# Binding a charged and greasy site on a HAD family hydrolase

How does one small protein complement a surface that mixes positive charge with exposed hydrophobic groups? This site on a HAD family hydrolase from Nitrobacteraceae sets arginines and lysines among aromatic and aliphatic side chains. Covering a nonpolar group is generally favorable, but covering a charge strips away water that something else must replace.

The target sequence: MPYKLAIFDFDGTLSDSFSWFLSVINSVADKHKFQRVERDRIDELRSVGAGELIRLLGVAKWRIPLIARDMRKMKAKQIDRISLFPGVDRMFCELKARDMTIAIVSSDSEDNVRHVLGDLDQHVAYFACGAGLFGKTAKFQRILELTGISVDDTISIGDEIRDIDAAREAGIDFGAVTWGYTSGAALEARAPNYLFSRIDEVIAALAVPGR

The starting design, a helical minibinder of 71 residues: MTLEELVKRVFKRLGRKPSPEDIEEYMDVLRVFYGGDLTEENLEKVTDDDIDDFFEETYFNFFSLLKALAS

Predicted starting complex, target first:
């Protein structure tokens, strides 16, 4: 089943912001007066849902958008510390070699995304970046319009449950990746078209000669 | 609708009475995240679902990275 268009989510799918996040989270915690994330607590914090994280850290929910803004500003200043997951360069090269059109959707700024990609940004035909007031479905629809590629020839690849819902609303297939922000079990329960545990699986599924 | 009016609507939905400083901070939040989309035309189209999506997006941005370590 050869696709002609692959639309990738960025953070948690292609980019790995985790090391940077750990390096800044405690200065953010001090400023916004919530509990620091200490190394000996990381396993505990990783085992609970977002609502319990808010409670464990003592974060006032109404302040979370302020925290997110501060972290976005800090990320922009420290963008050199963000890297791609291993194998993304090879995956883009393999997909490009098979005439796949590559697009990226991201809530992050296009400048940040391009900076992390480096020279790989030349493989990306379309960027739909920034958080957009009207959600991810509109970003998918915009990319489909710009490329002229059929929904039947399009797959979206991402790491969040909301991505599955947005892809369905747009009428495109979805490949869920388990190395990002959502557990494989939670993704699998939503019955995505594909469930990938490694980048090599994405290459194998998308870069098949002839459908 | 102005950006300030949208922020006041957001706080009403939160059930909180904002200070003038809270309003200015939230206006800055919206500019950072949505800058190019904050046209007068788009602001008039904002629904309560769009406001809920805004909060959900910032929650995911903040907490998702903690869960990425060993997923």

Every structure and outcome here comes from computational prediction of the interface, with nothing measured. At each step, a script applies a few swaps to the best design so far, called the incumbent, and the variant is compared with it.

## The binder's tail and the target's arginines

Step 1 pairs V46A with L69M, which makes for a much worse predicted binder. In the binder's tail, Leu69 rests against the target's Phe18, Ile42 and Arg46, whereas methionine only grazes Arg46. Binder position 46, in a loop, has little contact as either valine or alanine. Packing is also lost elsewhere, on the target's Trp62, Pro65 and Leu133. The loosened tail is a plausible cause, but the two swaps cannot be separated.

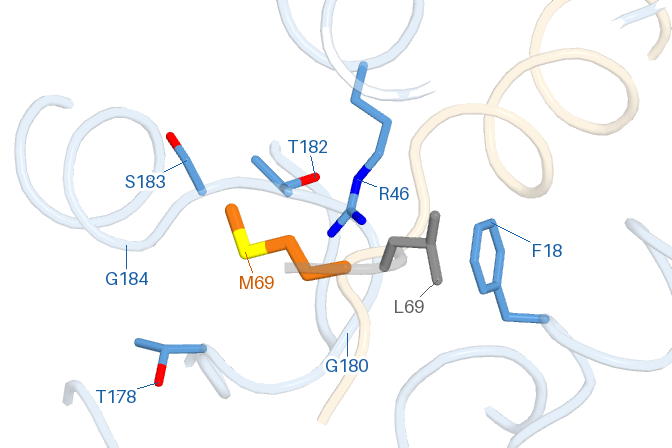
L69M near the target's Phe18, Arg46 and Ser183, with the old side chain in gray, the new one in orange and target residues in blue. Dashes in these pictures mark polar contacts in a single prediction; the description keeps to bonds found in a majority of the models.

Step 2, R16L with D28Q, is expected to weaken binding greatly. The binder's Arg16, in a loop, lies against the target's Trp62, and Asp28 on the binder's second helix forms salt bridges with the target's Arg69 and Lys73. Glutamine can hydrogen-bond but cannot offset those charges, which may matter. The variant cannot be placed reliably on the target, so its contacts are unknown.

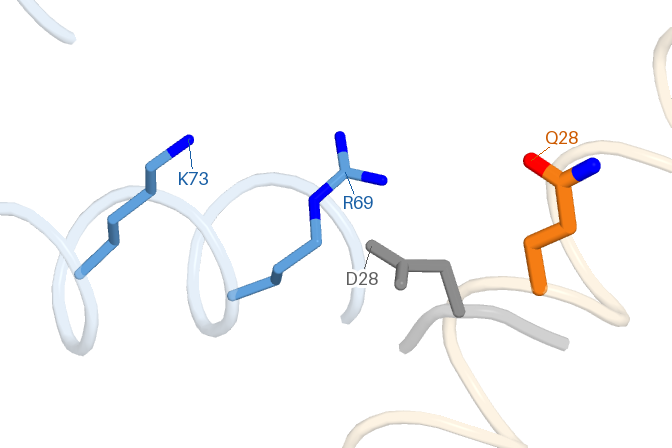
D28Q beside the target's Arg69 and Lys73.

In step 3, the F33E and E57T variant loses much of its predicted affinity. The binder's Phe33, on the second helix, covers the target's Ala68, Arg69 and Arg72, while its Glu57, on the fourth, hydrogen-bonds to the target's Ser107 and pairs with Arg162. Again no trustworthy complex emerges. Glutamate near arginines looks attractive, but arginine also has a hydrocarbon stem and a flat face, which a ring may suit better here.

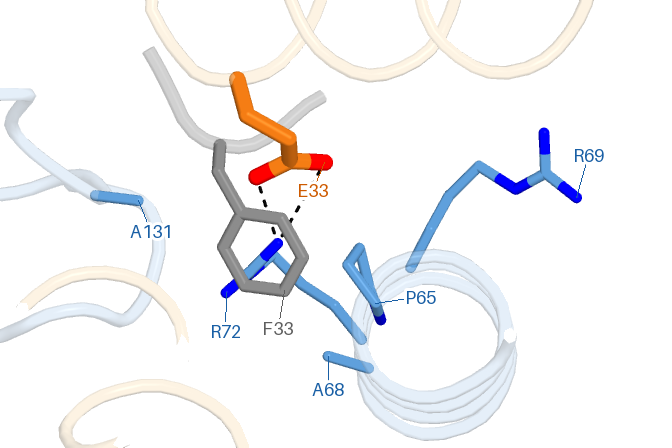
F33E among the target's Ala68, Arg69 and Arg72.

## The patch around the target's Phe21

Step 4 brings L66V and S71A, making for an essentially unchanged binder in the prediction. Valine on the binder's fourth helix reaches the target's Phe21 and Leu53 just as leucine does, so a smaller hydrophobe seems sufficient. The binder's terminal residue has no lasting contact in either form. The starting design remains the incumbent.

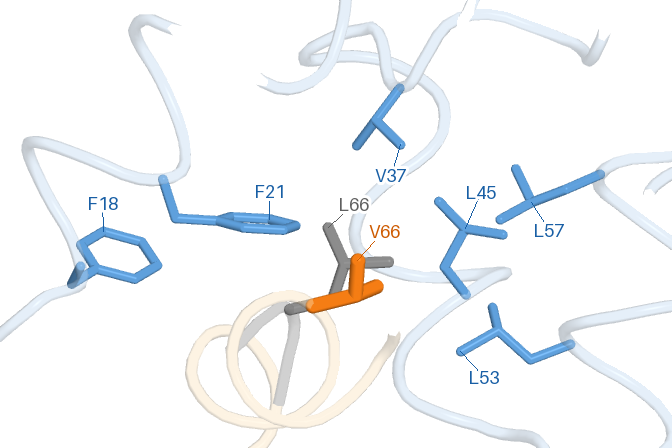
L66V near the target's Phe21 and Leu53.

Step 5 combines D37E, L65P and K67S, and is expected to improve binding. The binder's Pro65 retains leucine's contacts with the target's Phe21 and Tyr181, adds Phe18, and makes a backbone hydrogen bond to Arg46. Proline usually disrupts helices, but near the end of this one it may set a useful bend while fitting against aromatic rings. In the binder's loops, Glu37 and Ser67 preserve hydrogen bonds to the target's backbone at Leu133 and Val48, respectively. Proline changes the contacts most visibly, though its contribution is not isolated. All three swaps pass into the new incumbent.

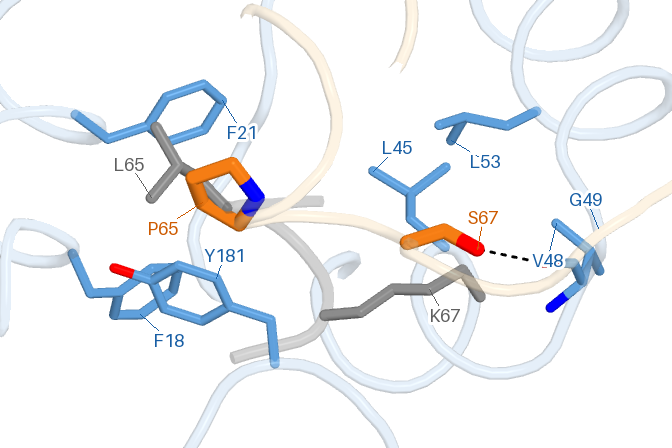
L65P and K67S with the target's Phe18, Phe21, Val48 and Tyr181.

In step 6, the F63W and L69W variant roughly keeps its predicted affinity. On the binder's fourth helix, Trp63 holds the target's Leu53, Leu57 and Val59 and extends to Phe34. The binder's Trp69 trades a backbone hydrogen bond with the target's Ala50 for contact with Ser183, and the bond to the target's Val48 disappears. Added packing may simply balance lost hydrogen bonds. Neither swap is kept.

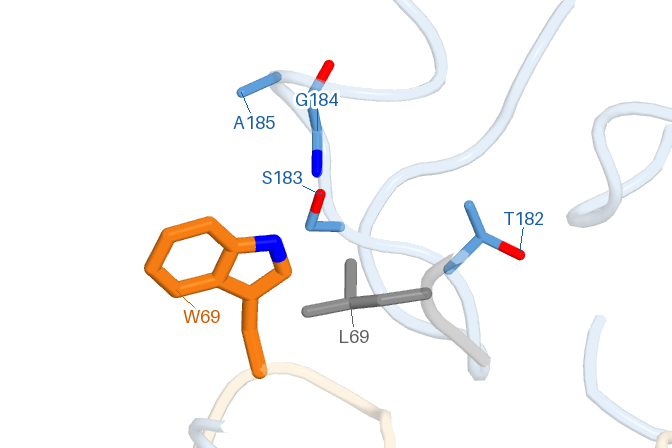
L69W near the target's Thr182 and Ser183, with the old binder laid onto the new pose.

## The target's Trp62 and its neighbors

Step 7 applies R16A, Y26F and S67I, giving a worse predicted binder. The binder's Ala16 is too short to hold the target's Trp62. Its Phe26, on the second helix, still meets the target's Pro65 and Leu66 but lacks the hydroxyl that bonds to the Trp62 backbone. Its Ile67 touches the target's Ala50 in place of bonding to Val48, and salt bridges to the target's Lys73 and Arg162 vanish. A looser grip on Trp62 is one reasonable explanation among several.

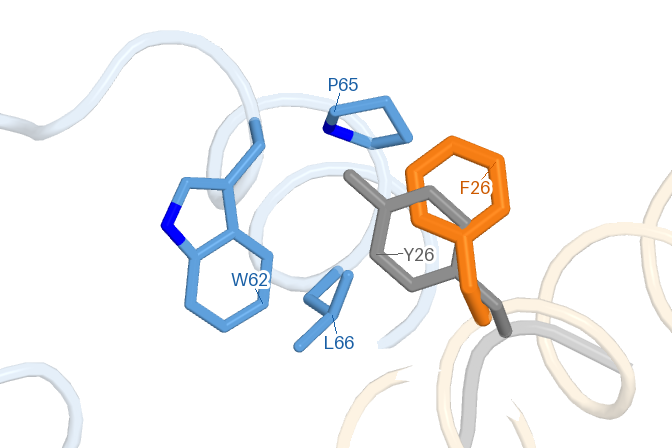
Y26F beside the target's Trp62, Pro65 and Leu66.

Step 8, with R16I, D28Y and A68N, is expected to weaken binding. The binder's Ile16 still touches the target's Trp62, but its Tyr28 gives up the salt bridges and merely brushes the target's Arg69. In the binder's tail, Asn68 leaves the target's Glu160 and bonds to the backbone of Arg46 and Ser183, while bonds to the target's Val48 and Ala50 are lost. The new hydrogen bonds apparently do not repay these losses.

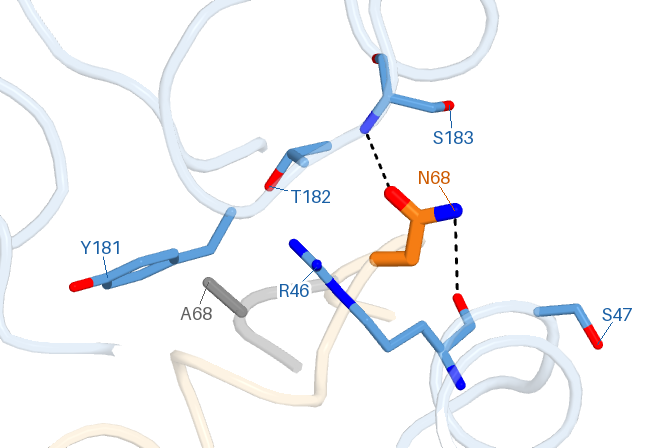
A68N near the target's Arg46 and Ser183, with the old binder laid onto the new pose.

In step 9, the L14I, F55M and E57Q variant holds about the same predicted affinity and is set aside. The binder's Ile14, on the first helix, and Met55, on the fourth, both lose the target's Lys61 but retain Trp62 and Pro65, respectively. The binder's Gln57 forfeits the salt bridge to the target's Arg162. That pair therefore looks dispensable, which casts suspicion on F33E in step 3, although threonine may behave differently from glutamine.

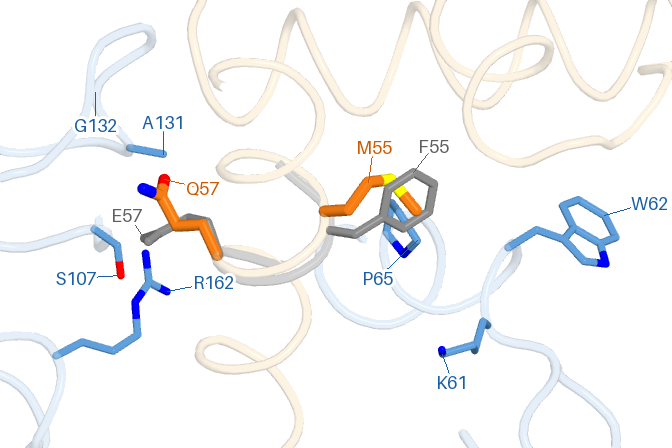
F55M and E57Q with the target's Lys61, Pro65 and Arg162.

Step 10 joins Y26E, D28L and F60S, making for a far worse predicted binder. The swaps remove the ring against the target's Trp62, the carboxylate facing its Arg69 and Lys73, and a fourth-helix ring resting on its Arg162. No dependable binding arrangement is found, perhaps because packing and charge pairing are stripped away together.

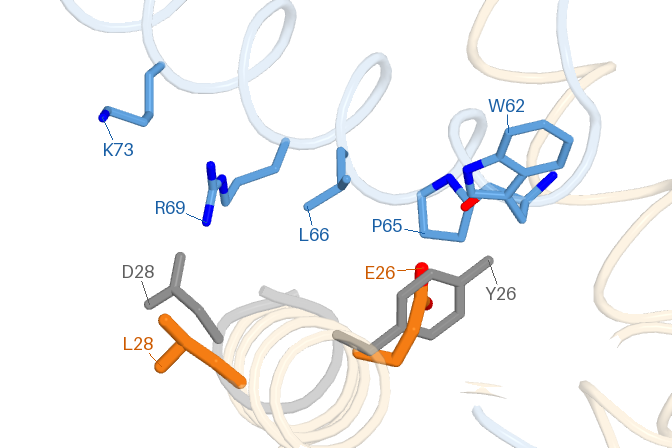
Y26E and D28L with the target's Trp62, Arg69 and Lys73.

Step 11, with Y26W, T58W and S71L, is expected to leave binding much as it is. The binder's Trp26 keeps tyrosine's packing and its hydrogen bond to the target's Trp62 backbone; the indole NH can donate where phenylalanine cannot. On the binder's fourth helix, Trp58 retains the target's Pro65 but loses Ala68, and the binder's Leu71 touches the target's Ala50 as serine does. The salt bridge to the target's Lys73 also goes, without evident net cost. The incumbent stands.

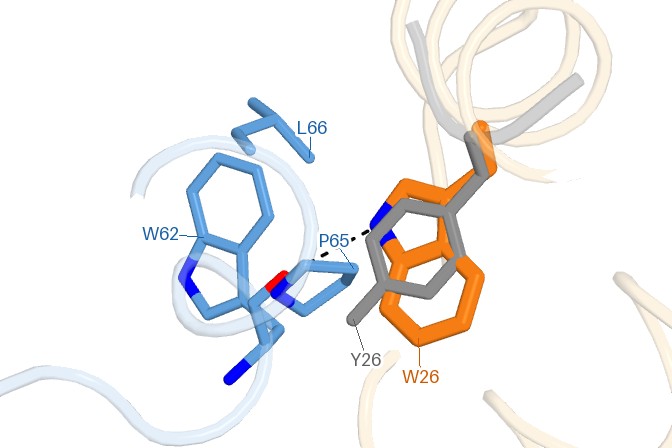
Y26W beside the target's Trp62, Pro65 and Leu66.

## The binder's fourth helix and the edges of the site

In step 12, the F63L and L69E variant gains predicted affinity. The binder's Leu63 stays on the target's Leu53 and Leu57 but releases Val59, which the binder's Phe62 now contacts. The binder's Glu69 exchanges the backbone bond with the target's Ala50 for packing on Ser47 and a hydrogen bond to Ser183. A carboxylate plausibly suits these serines, and the smaller leucine may let its neighbor settle, though neither swap is tested alone. Both enter the incumbent.

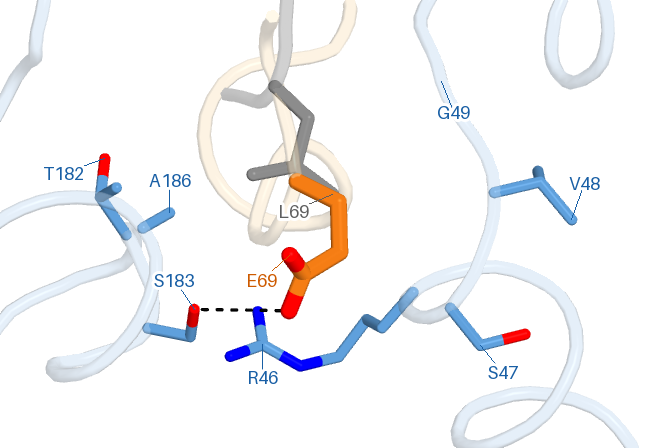
L69E with the target's Arg46, Ser47 and Ser183.

Step 13 pairs F60W with P65M, yielding a much worse predicted binder. The binder's Trp60 stays on the target's Arg162 but loses Glu160. Its Met65 keeps all of proline's partners and adds the target's Ser17. These contacts do not explain so large a drop; losing proline's backbone restraint is one possibility.

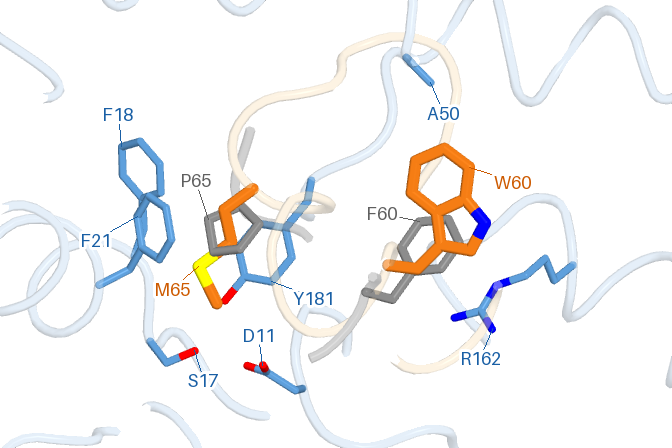
P65M and F60W with the target's Phe18, Phe21, Arg162 and Tyr181.

Step 14, with E25Q, F60Y and N61W, is expected to leave binding about level. On the binder's second helix, Gln25 replaces a salt bridge to the target's Arg69 with a hydrogen bond, while the binder's Tyr60 preserves phenylalanine's contacts. Where the binder's Asn61 hardly meets the target, tryptophan reaches the target's Ala68, Arg72, Lys75 and Asp108 and bonds to Ser107. The cost of burying charged groups may cancel this extra contact. The swaps are not carried forward.

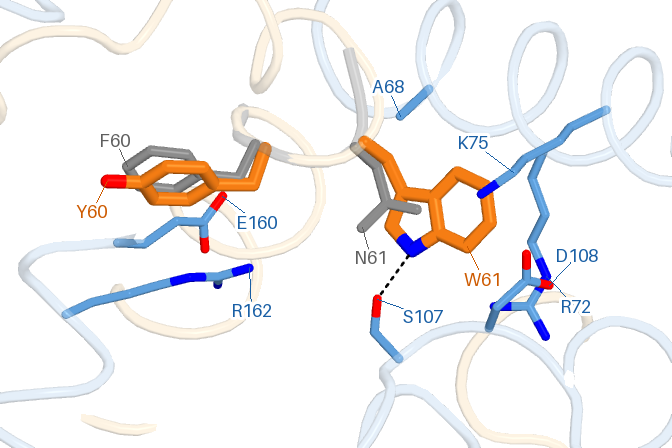
N61W and F60Y with the target's Arg72, Ser107, Glu160 and Arg162.

In step 15, the R16I and K45D variant loses predicted affinity. The binder's Ile16 still lies on the target's Trp62, and its Asp45, on the third helix, still meets the target's Phe134, so the contacts offer no explanation. Both swaps remove a positive charge beside an aromatic ring, and lost cation–π attraction could contribute.

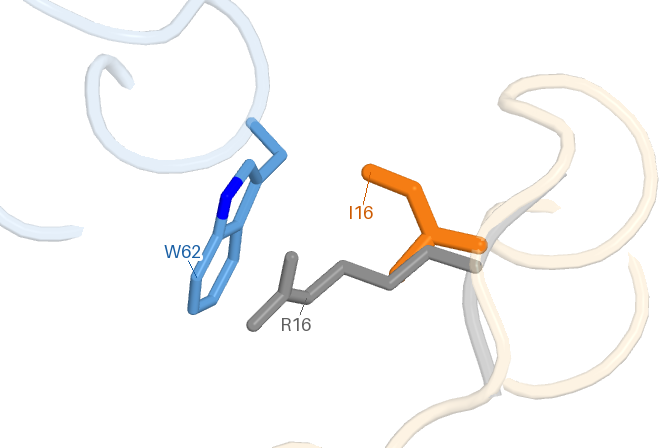
R16I beside the target's Trp62.

## The whole interface

The best design is the incumbent from step 12. It carries D37E, F63L, L65P, K67S and L69E, and is predicted to bind far better than the start, with a confidently modelled interface.

Its sequence: MTLEELVKRVFKRLGRKPSPEDIEEYMDVLRVFYGGELTEENLEKVTDDDIDDFFEETYFNFLSPLSAEAS

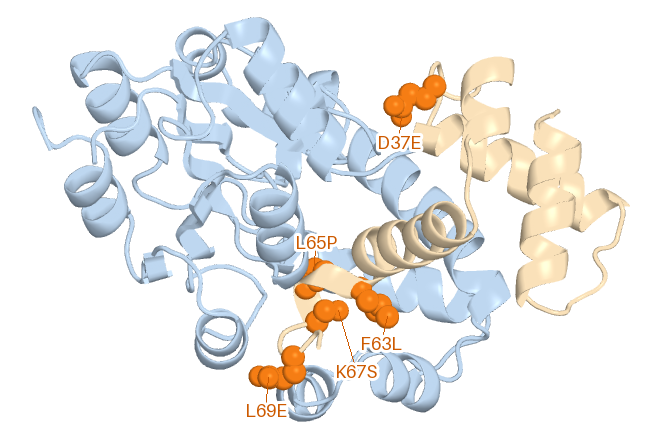
The whole final complex, with the target in pale blue, the binder in pale orange and side chains that differ from the start as orange spheres.

Because every step bundles swaps, preferences at single positions remain inferences. Along the target's Trp62 to Lys73 stretch, the predictions favor a binder with arginine at 16, an aromatic hydrogen-bond donor at 26, a carboxylate at 28 and phenylalanine at 33.

On the binder's fourth helix, they favor phenylalanine or tyrosine at 60, hydrophobes at 62, 63 and 66, and proline at 65 against the target's aromatic cluster. Leucine suffices at 63, and does best alongside a glutamate at 69 that reaches the target's Ser183.

Extra bulk at binder positions 58, 61 and 63 brings no clear predicted gain in the combinations tried. The changes to avoid, by these predictions, are removing the binder's charge at 16 or 28, replacing its rings at 26, 33 or 60 with small or acidic side chains, and giving up Pro65 once it is in place.